User: The target is a VOC domain-containing protein from Lentisphaera: MYERNYGIIISVDDLDRAREFYRDTLLLGAPVVDSNHWVEFQLSNGLVLGVRQQPNASAQKGCNTMWVYYSVNYSDIREQLLDAGFAPLKIAAPPVGLKAEIFSDPEGNRFTLAQKPQ

The starting minibinder is: SENYSEEEREQMRAFVKWLVDIAFDYWKENGISSSDFAEGIRNLKIIFKAIVGDKEADEYLQAKIDEYQ

Reply: All structures and binding outcomes here are computed predictions, not measurements.

User: The first round is W18V+L19T+I46W. Binder Trp18 lies along target Ala92 to Pro95, hydrogen-bonding to the backbone; Leu19 touches target Val68 and Thr112, and Ile46 target Tyr6. Is predicted binding diminished?

Reply: Yes, greatly, so the start remains the reference. No reliable pose emerges. Losing tryptophan's broad ring is a plausible cause, but it isn't tested alone.

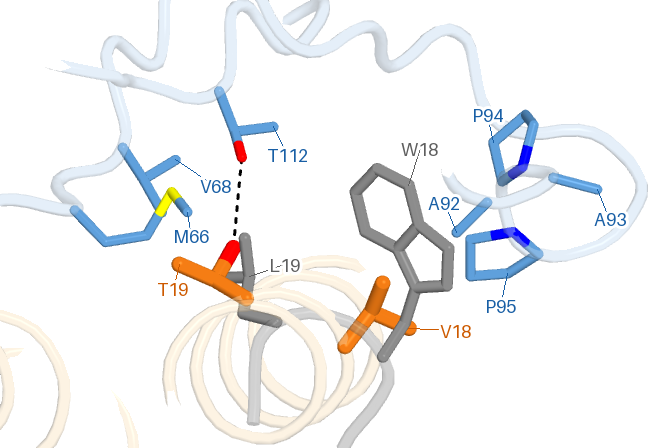
W18V and L19T near target Val68 and Pro94, with old side chains gray, new ones orange and target residues blue. These views use one predicted model apiece and draw its polar contacts as dashes; the description keeps to bonds found in a majority of the models.

User: In Y4Q+D36I+I46Q, the old residues touch target Pro117, Cys63/Asn64 and Tyr6, respectively. Is this deleterious to predicted binding?

Reply: No, it is neutral, and the reference stays. Gln4 loses contact, Ile36 meets target Asn64 without aspartate's hydrogen bond, and Gln46 grazes target Gly7 and Ile8. The old contacts seem replaceable.

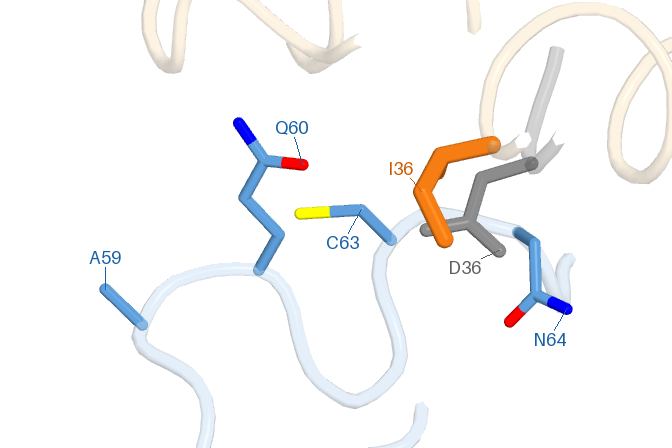
D36I beside target Cys63 and Asn64.

User: Binder Ile47 touches target Ile8, Trp67 and Val68, and Ala50 target Leu47. True or false: with I47K+A50R, predicted binding falls below the reference.

Reply: True, so both are dropped. The pose shifts, Lys47 only brushes target Thr65, and Arg50 finds no partner. Long, charged side chains probably suit this hydrophobic patch poorly.

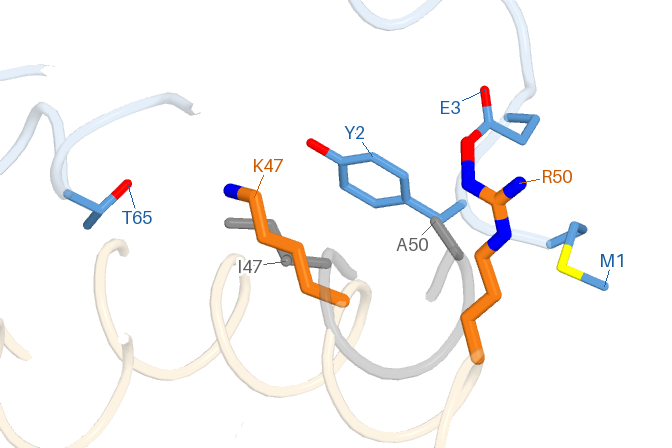
I47K and A50R with target Met1 and Thr65, the old binder overlaid on the new pose.

User: Binder Gly40 grazes target Asn64. Does G40Y improve predicted binding?

Reply: No, it is far worse and is dropped. No dependable pose is found; there is probably no room for a ring here.

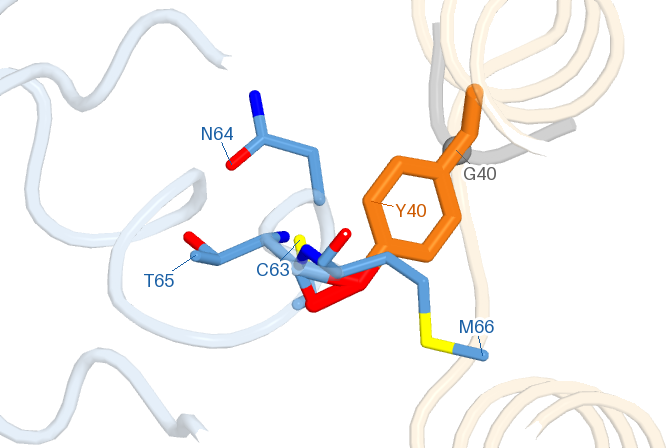
G40Y near target Asn64 and Met66.

User: Binder Phe15 touches target Val68, Ala100, Thr112 and Ala114, and Tyr26 target Cys63, Met66 and Arg110. Is modelled binding diminished with F15L+Y26R?

Reply: No, it is greatly enhanced, and this becomes the reference. Leu15 meets target Leu98. Arg26 hydrogen-bonds to the target's Gly62 backbone and rests against its Cys63 and Arg110, despite the like charge. The smaller leucine may let the helix settle differently, though neither edit is isolated.

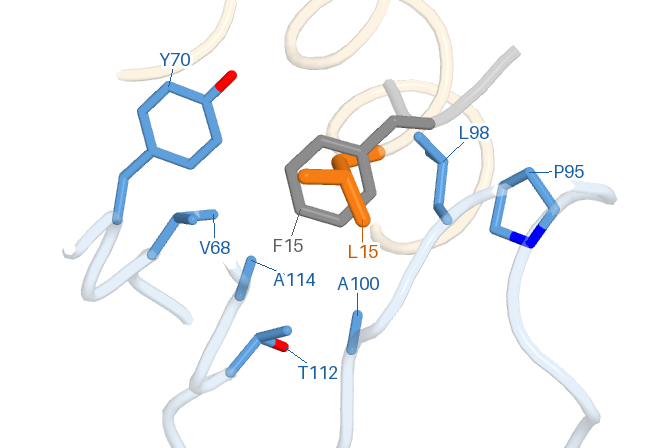
F15L among target Val68, Leu98 and Ala114.

User: Binder Ile47 now touches target Ile8, Met66 and Trp67. Is I47S predicted to be deleterious?

Reply: Yes, and it is not kept. Ser47 hydrogen-bonds to the target's Val68 backbone, which apparently doesn't repay the lost hydrophobic contact here.

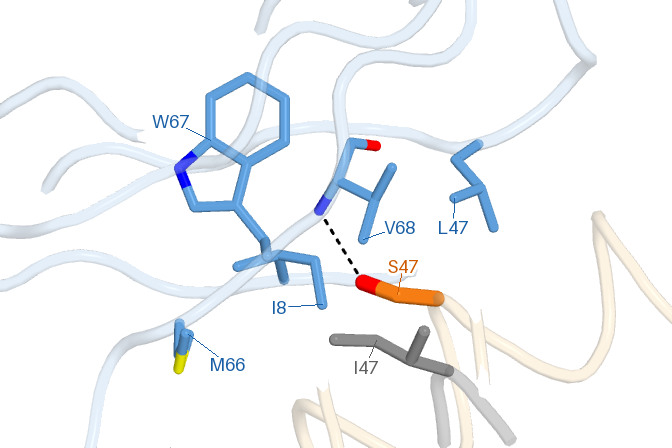
I47S near target Trp67 and Val68.

User: Binder Trp27 hydrogen-bonds to the target's Cys63 backbone. True or false: W27F lowers predicted binding.

Reply: False; it improves, giving a new reference. Phe27 has no stable target contact, so local contacts don't explain this. Elsewhere, binder Trp18 regains target Ala100, and Asn43 bonds to the target's Ile9 backbone.

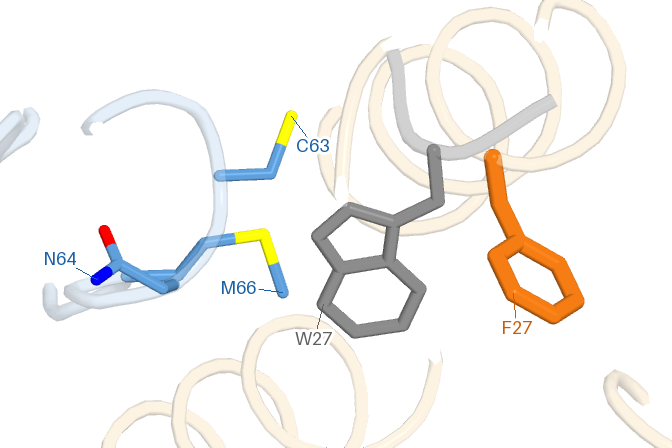
W27F near target Cys63 and Asn64.

User: Binder Arg26 touches target Cys63, Ile32 has no steady partner, and Glu39 skims target Asn64. Does R26L+I32V+E39Y raise predicted binding?

Reply: No, it falls sharply, and the reference stands. Leu26 meets target Met66, Val32 target Cys63, and Tyr39 bonds to the target's Ile9 backbone. However, binder Glu7 and Glu8 lose their hold around target Lys116 and Pro117, which may outweigh those gains.

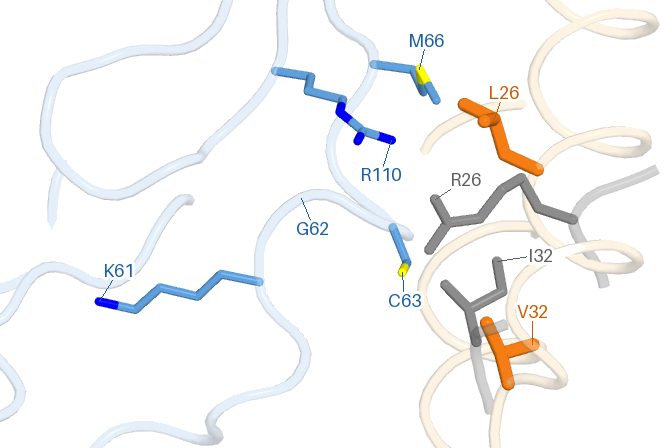
R26L and I32V near target Cys63 and Met66.

User: Binder Ile22 touches target Ile91 and Ala92; Arg26 and Ile32 are as before. Is predicted binding diminished with I22L+R26H+I32L?

Reply: Yes, severely, so none is kept. His26 hydrogen-bonds to target Arg110 and Leu32 reaches target Cys63 and Asn64, but Leu22 loses target Ile91. Removing the like-charge pair is apparently not enough.

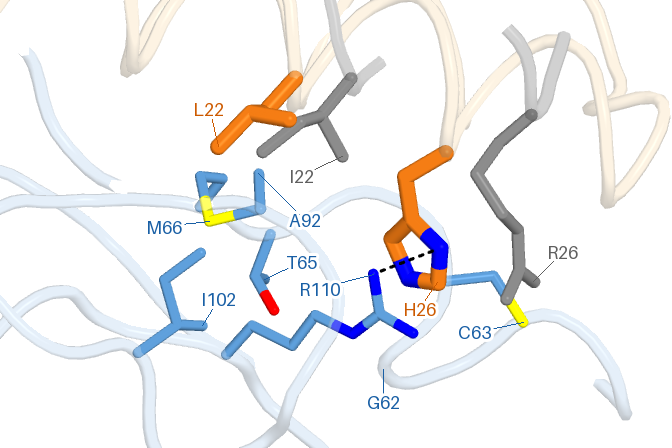
R26H and I22L near target Arg110 and Ala92.

User: Binder Ala14 touches target Pro95, and Leu44 target Met66, with a backbone hydrogen bond. Is A14P+L44M deleterious in the prediction?

Reply: Yes, strongly; both are discarded. Each keeps its partner, though the backbone bond goes. Proline, lacking an amide hydrogen, may disrupt the first helix.

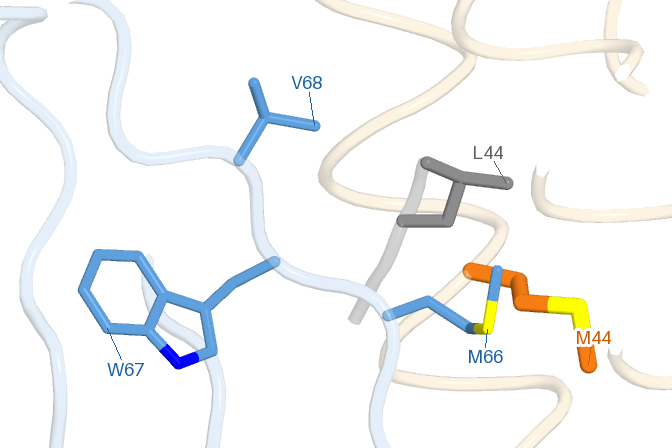
L44M beside target Met66.

User: Binder Leu15 touches target Leu98 and Ala114, Ile32 is free, and Asp36 grazes target Asn64. True or false: L15F+I32L+D36L weakens predicted binding.

Reply: True, by a wide margin, so the reference holds. Phe15 adds target Val68, Tyr70 and Thr112, and both new leucines reach target Gln60 and Asn64. These gains don't explain the drop; contacts lost near the binder's N-terminus might.

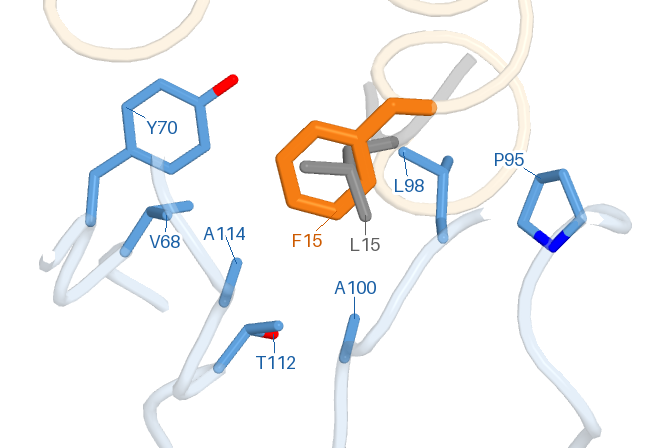
L15F among target Val68, Tyr70 and Leu98.

User: Binder Leu19 touches target Ile102, Asp36 grazes target Asn64, and Ile47 meets target Val68. Does L19V+D36L+I47S improve modelled binding?

Reply: Yes, and it becomes the reference. Val19 nestles against target Met66, Val68 and Thr112, Leu36 against target Gln60 and Asn64, and Ser47 bonds to the target's Val68 backbone. Since I47S alone hurt earlier, either its effect depends on context or the other edits compensate.

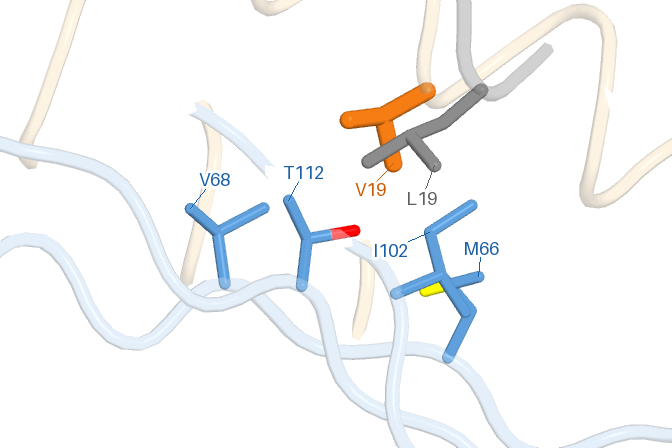
L19V among target Met66, Val68 and Thr112.

User: Y4M+V19L+I32S replaces that valine, along with binder Tyr4, on target Pro117, and Ile32, now on target Gln60, Cys63 and Asn64. Is predicted binding diminished?

Reply: Yes, greatly; the reference is unchanged. Met4 and Ser32 disengage, and Leu19 keeps only target Thr112. Thinner hydrophobic contact at these sites is a likely cause.

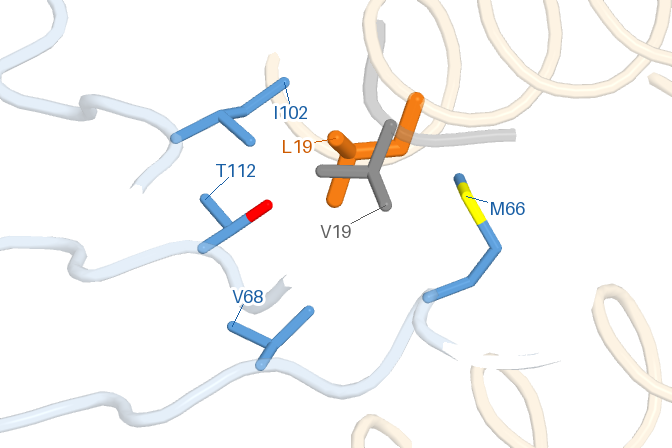
V19L near target Val68 and Thr112.

User: Binder Glu8 touches target Pro117, Leu15 target Tyr70, Leu98 and Ala114, and Ala23 target Met66. Is E8Q+L15F+A23G predicted to be deleterious?

Reply: Yes, very, and it is set aside. Gln8 and Gly23 make only glancing contact, while Phe15 spreads across target Val68, Ala100 and Thr112 but leaves Tyr70. Glycine may loosen the helix, and phenylalanine's wider footprint again accompanies a loss.

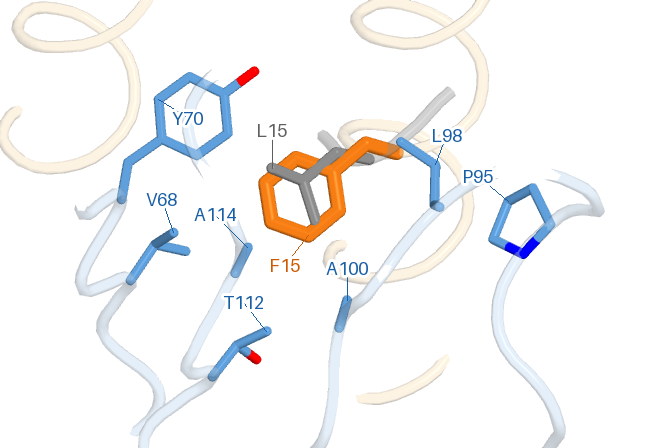
L15F near target Tyr70, Ala100 and Thr112.

User: Binder Phe27 now rests on target Asn64. True or false: F27G lowers predicted binding.

Reply: True, so phenylalanine stays. Gly27 just brushes target Cys63. The ring probably supplies useful bulk, while glycine favors helices poorly.

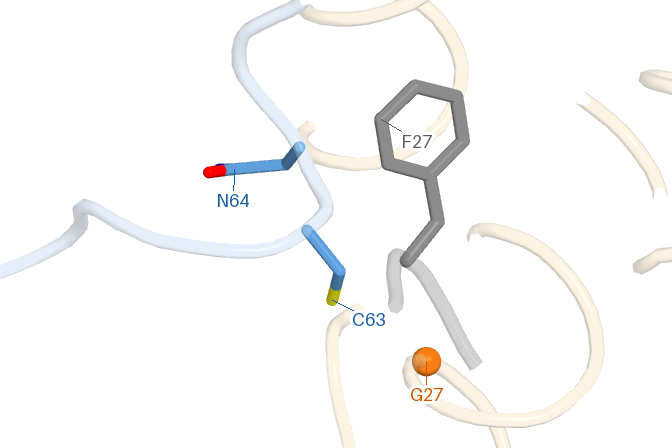
F27G near target Cys63 and Asn64.

User: Binder Glu8 touches target Pro117, Ile22 target Ile91 and Ile102, and Phe27 target Asn64. Does E8Y+I22T+F27L raise predicted binding?

Reply: No, it is much worse and isn't adopted. Tyr8 hydrogen-bonds to target Tyr70, Leu27 moves to target Cys63, and Thr22 keeps both partners. A hydroxyl may sit poorly between those isoleucines, but the blame can't be separated.

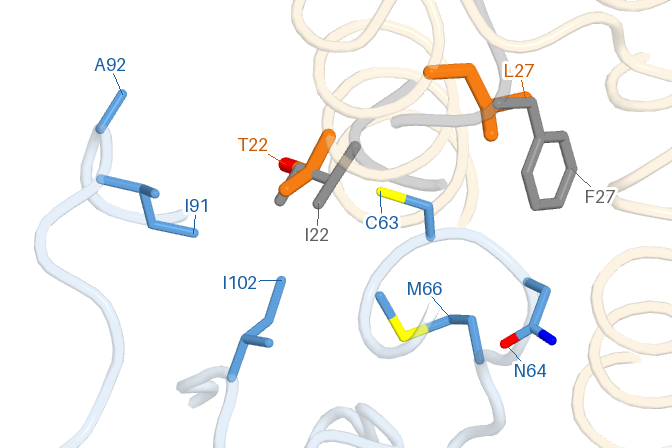
I22T and F27L near target Ile91, Ile102 and Cys63.

User: Binder Phe27 touches target Asn64, and Gly31's backbone bonds to target Gln60. Is predicted binding diminished with F27V+G31Q?

Reply: Yes, so the reference remains. Neither new residue holds the target, and binder Ile32 and Ser33 also release target Gln60. The loop may need glycine's flexibility.

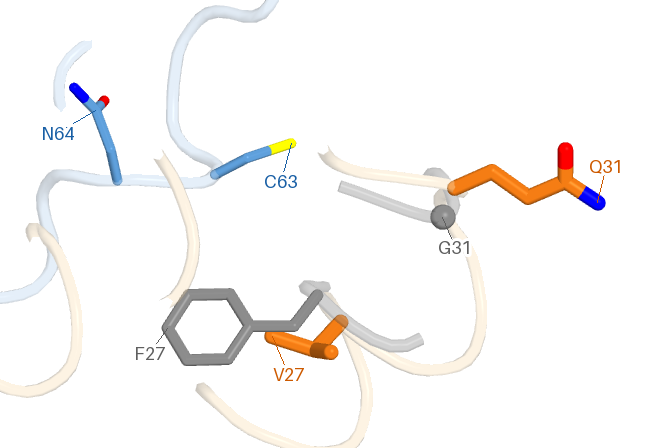
F27V and G31Q near target Cys63 and Asn64.

User: Binder Ile22 touches target Ile91 and Ile102, and Ile51 target Val68 and Tyr70. Is I22L+I51Y deleterious to modelled binding?

Reply: Yes, markedly; both are dropped. Leu22 again loses target Ile91. Tyr51 adds target Asn45 and Leu47, but its bulk may push binder Tyr4 and Met12 off target Pro117.

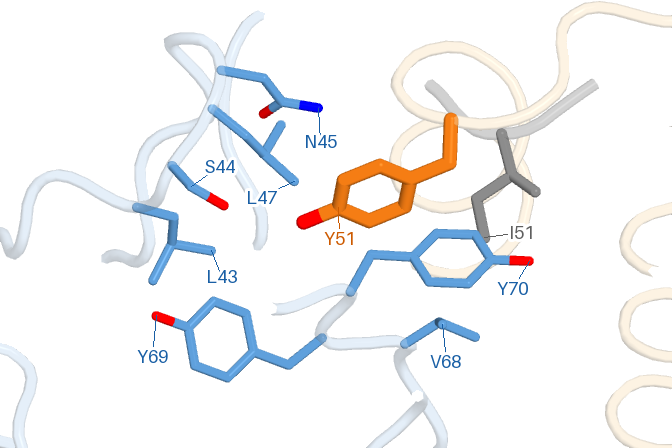
I51Y among target Leu47, Val68 and Tyr70.

User: Binder Asn30 touches target Cys63. True or false: with N30D, predicted binding falls below the reference.

Reply: True, and asparagine stays. Asp30 merely grazes target Arg110, and binder Arg26 loses target Gly62 and Cys63. The new negative charge may draw that arginine away.

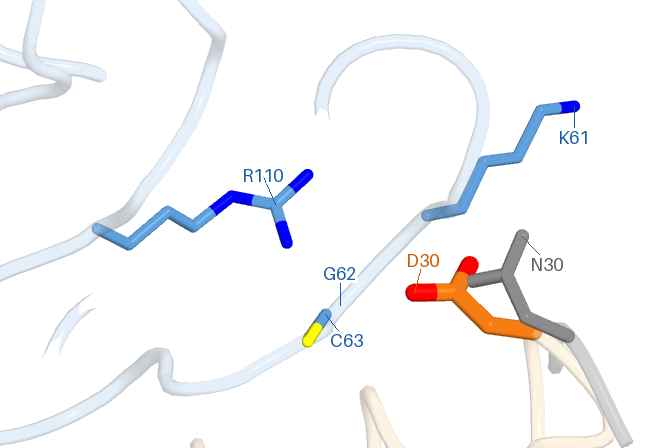
N30D near target Cys63 and Arg110.

User: Which design is best overall, and what does this target want?

Reply: The best carries F15L+L19V+Y26R+W27F+D36L+I47S and is predicted to bind far better than the start: SENYSEEEREQMRALVKWVVDIAFDRFKENGISSSLFAEGIRNLKISFKAIVGDKEADEYLQAKIDEYQ

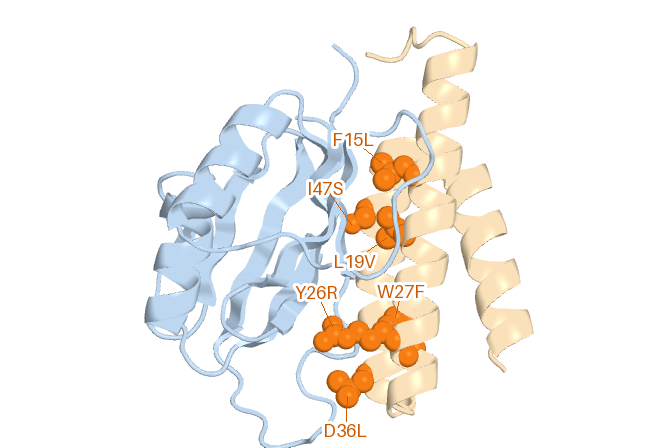
The final complex, target pale blue and binder pale orange, with side chains that differ from the start as orange spheres.

The predictions favor a closely fitted hydrophobic face on the binder's first helix: Trp18's broad ring along target Ala93 to Pro95, compact Leu15 and Val19 over target Tyr70 and Val68, and Ile22 against target Ile91 and Ile102. Much of this evidence comes from combined edits.

Along the target's Gln60 to Asn64 loop, they favor binder Arg26 for backbone hydrogen bonding, aromatic Phe27, neutral Asn30, flexible Gly31, and hydrophobic Ile32 and Leu36. On the second helix, Ile51 covers target Val68 and Tyr70, while Ser47 is supported only alongside Val19 and Leu36.

They disfavor bulk at binder position 40, long positive side chains at 47 and 50 together, and proline or glycine introduced into the first helix. Larger rings at 15 or 51 add contacts, yet those variants are predicted to bind worse, so fit appears to matter more than size.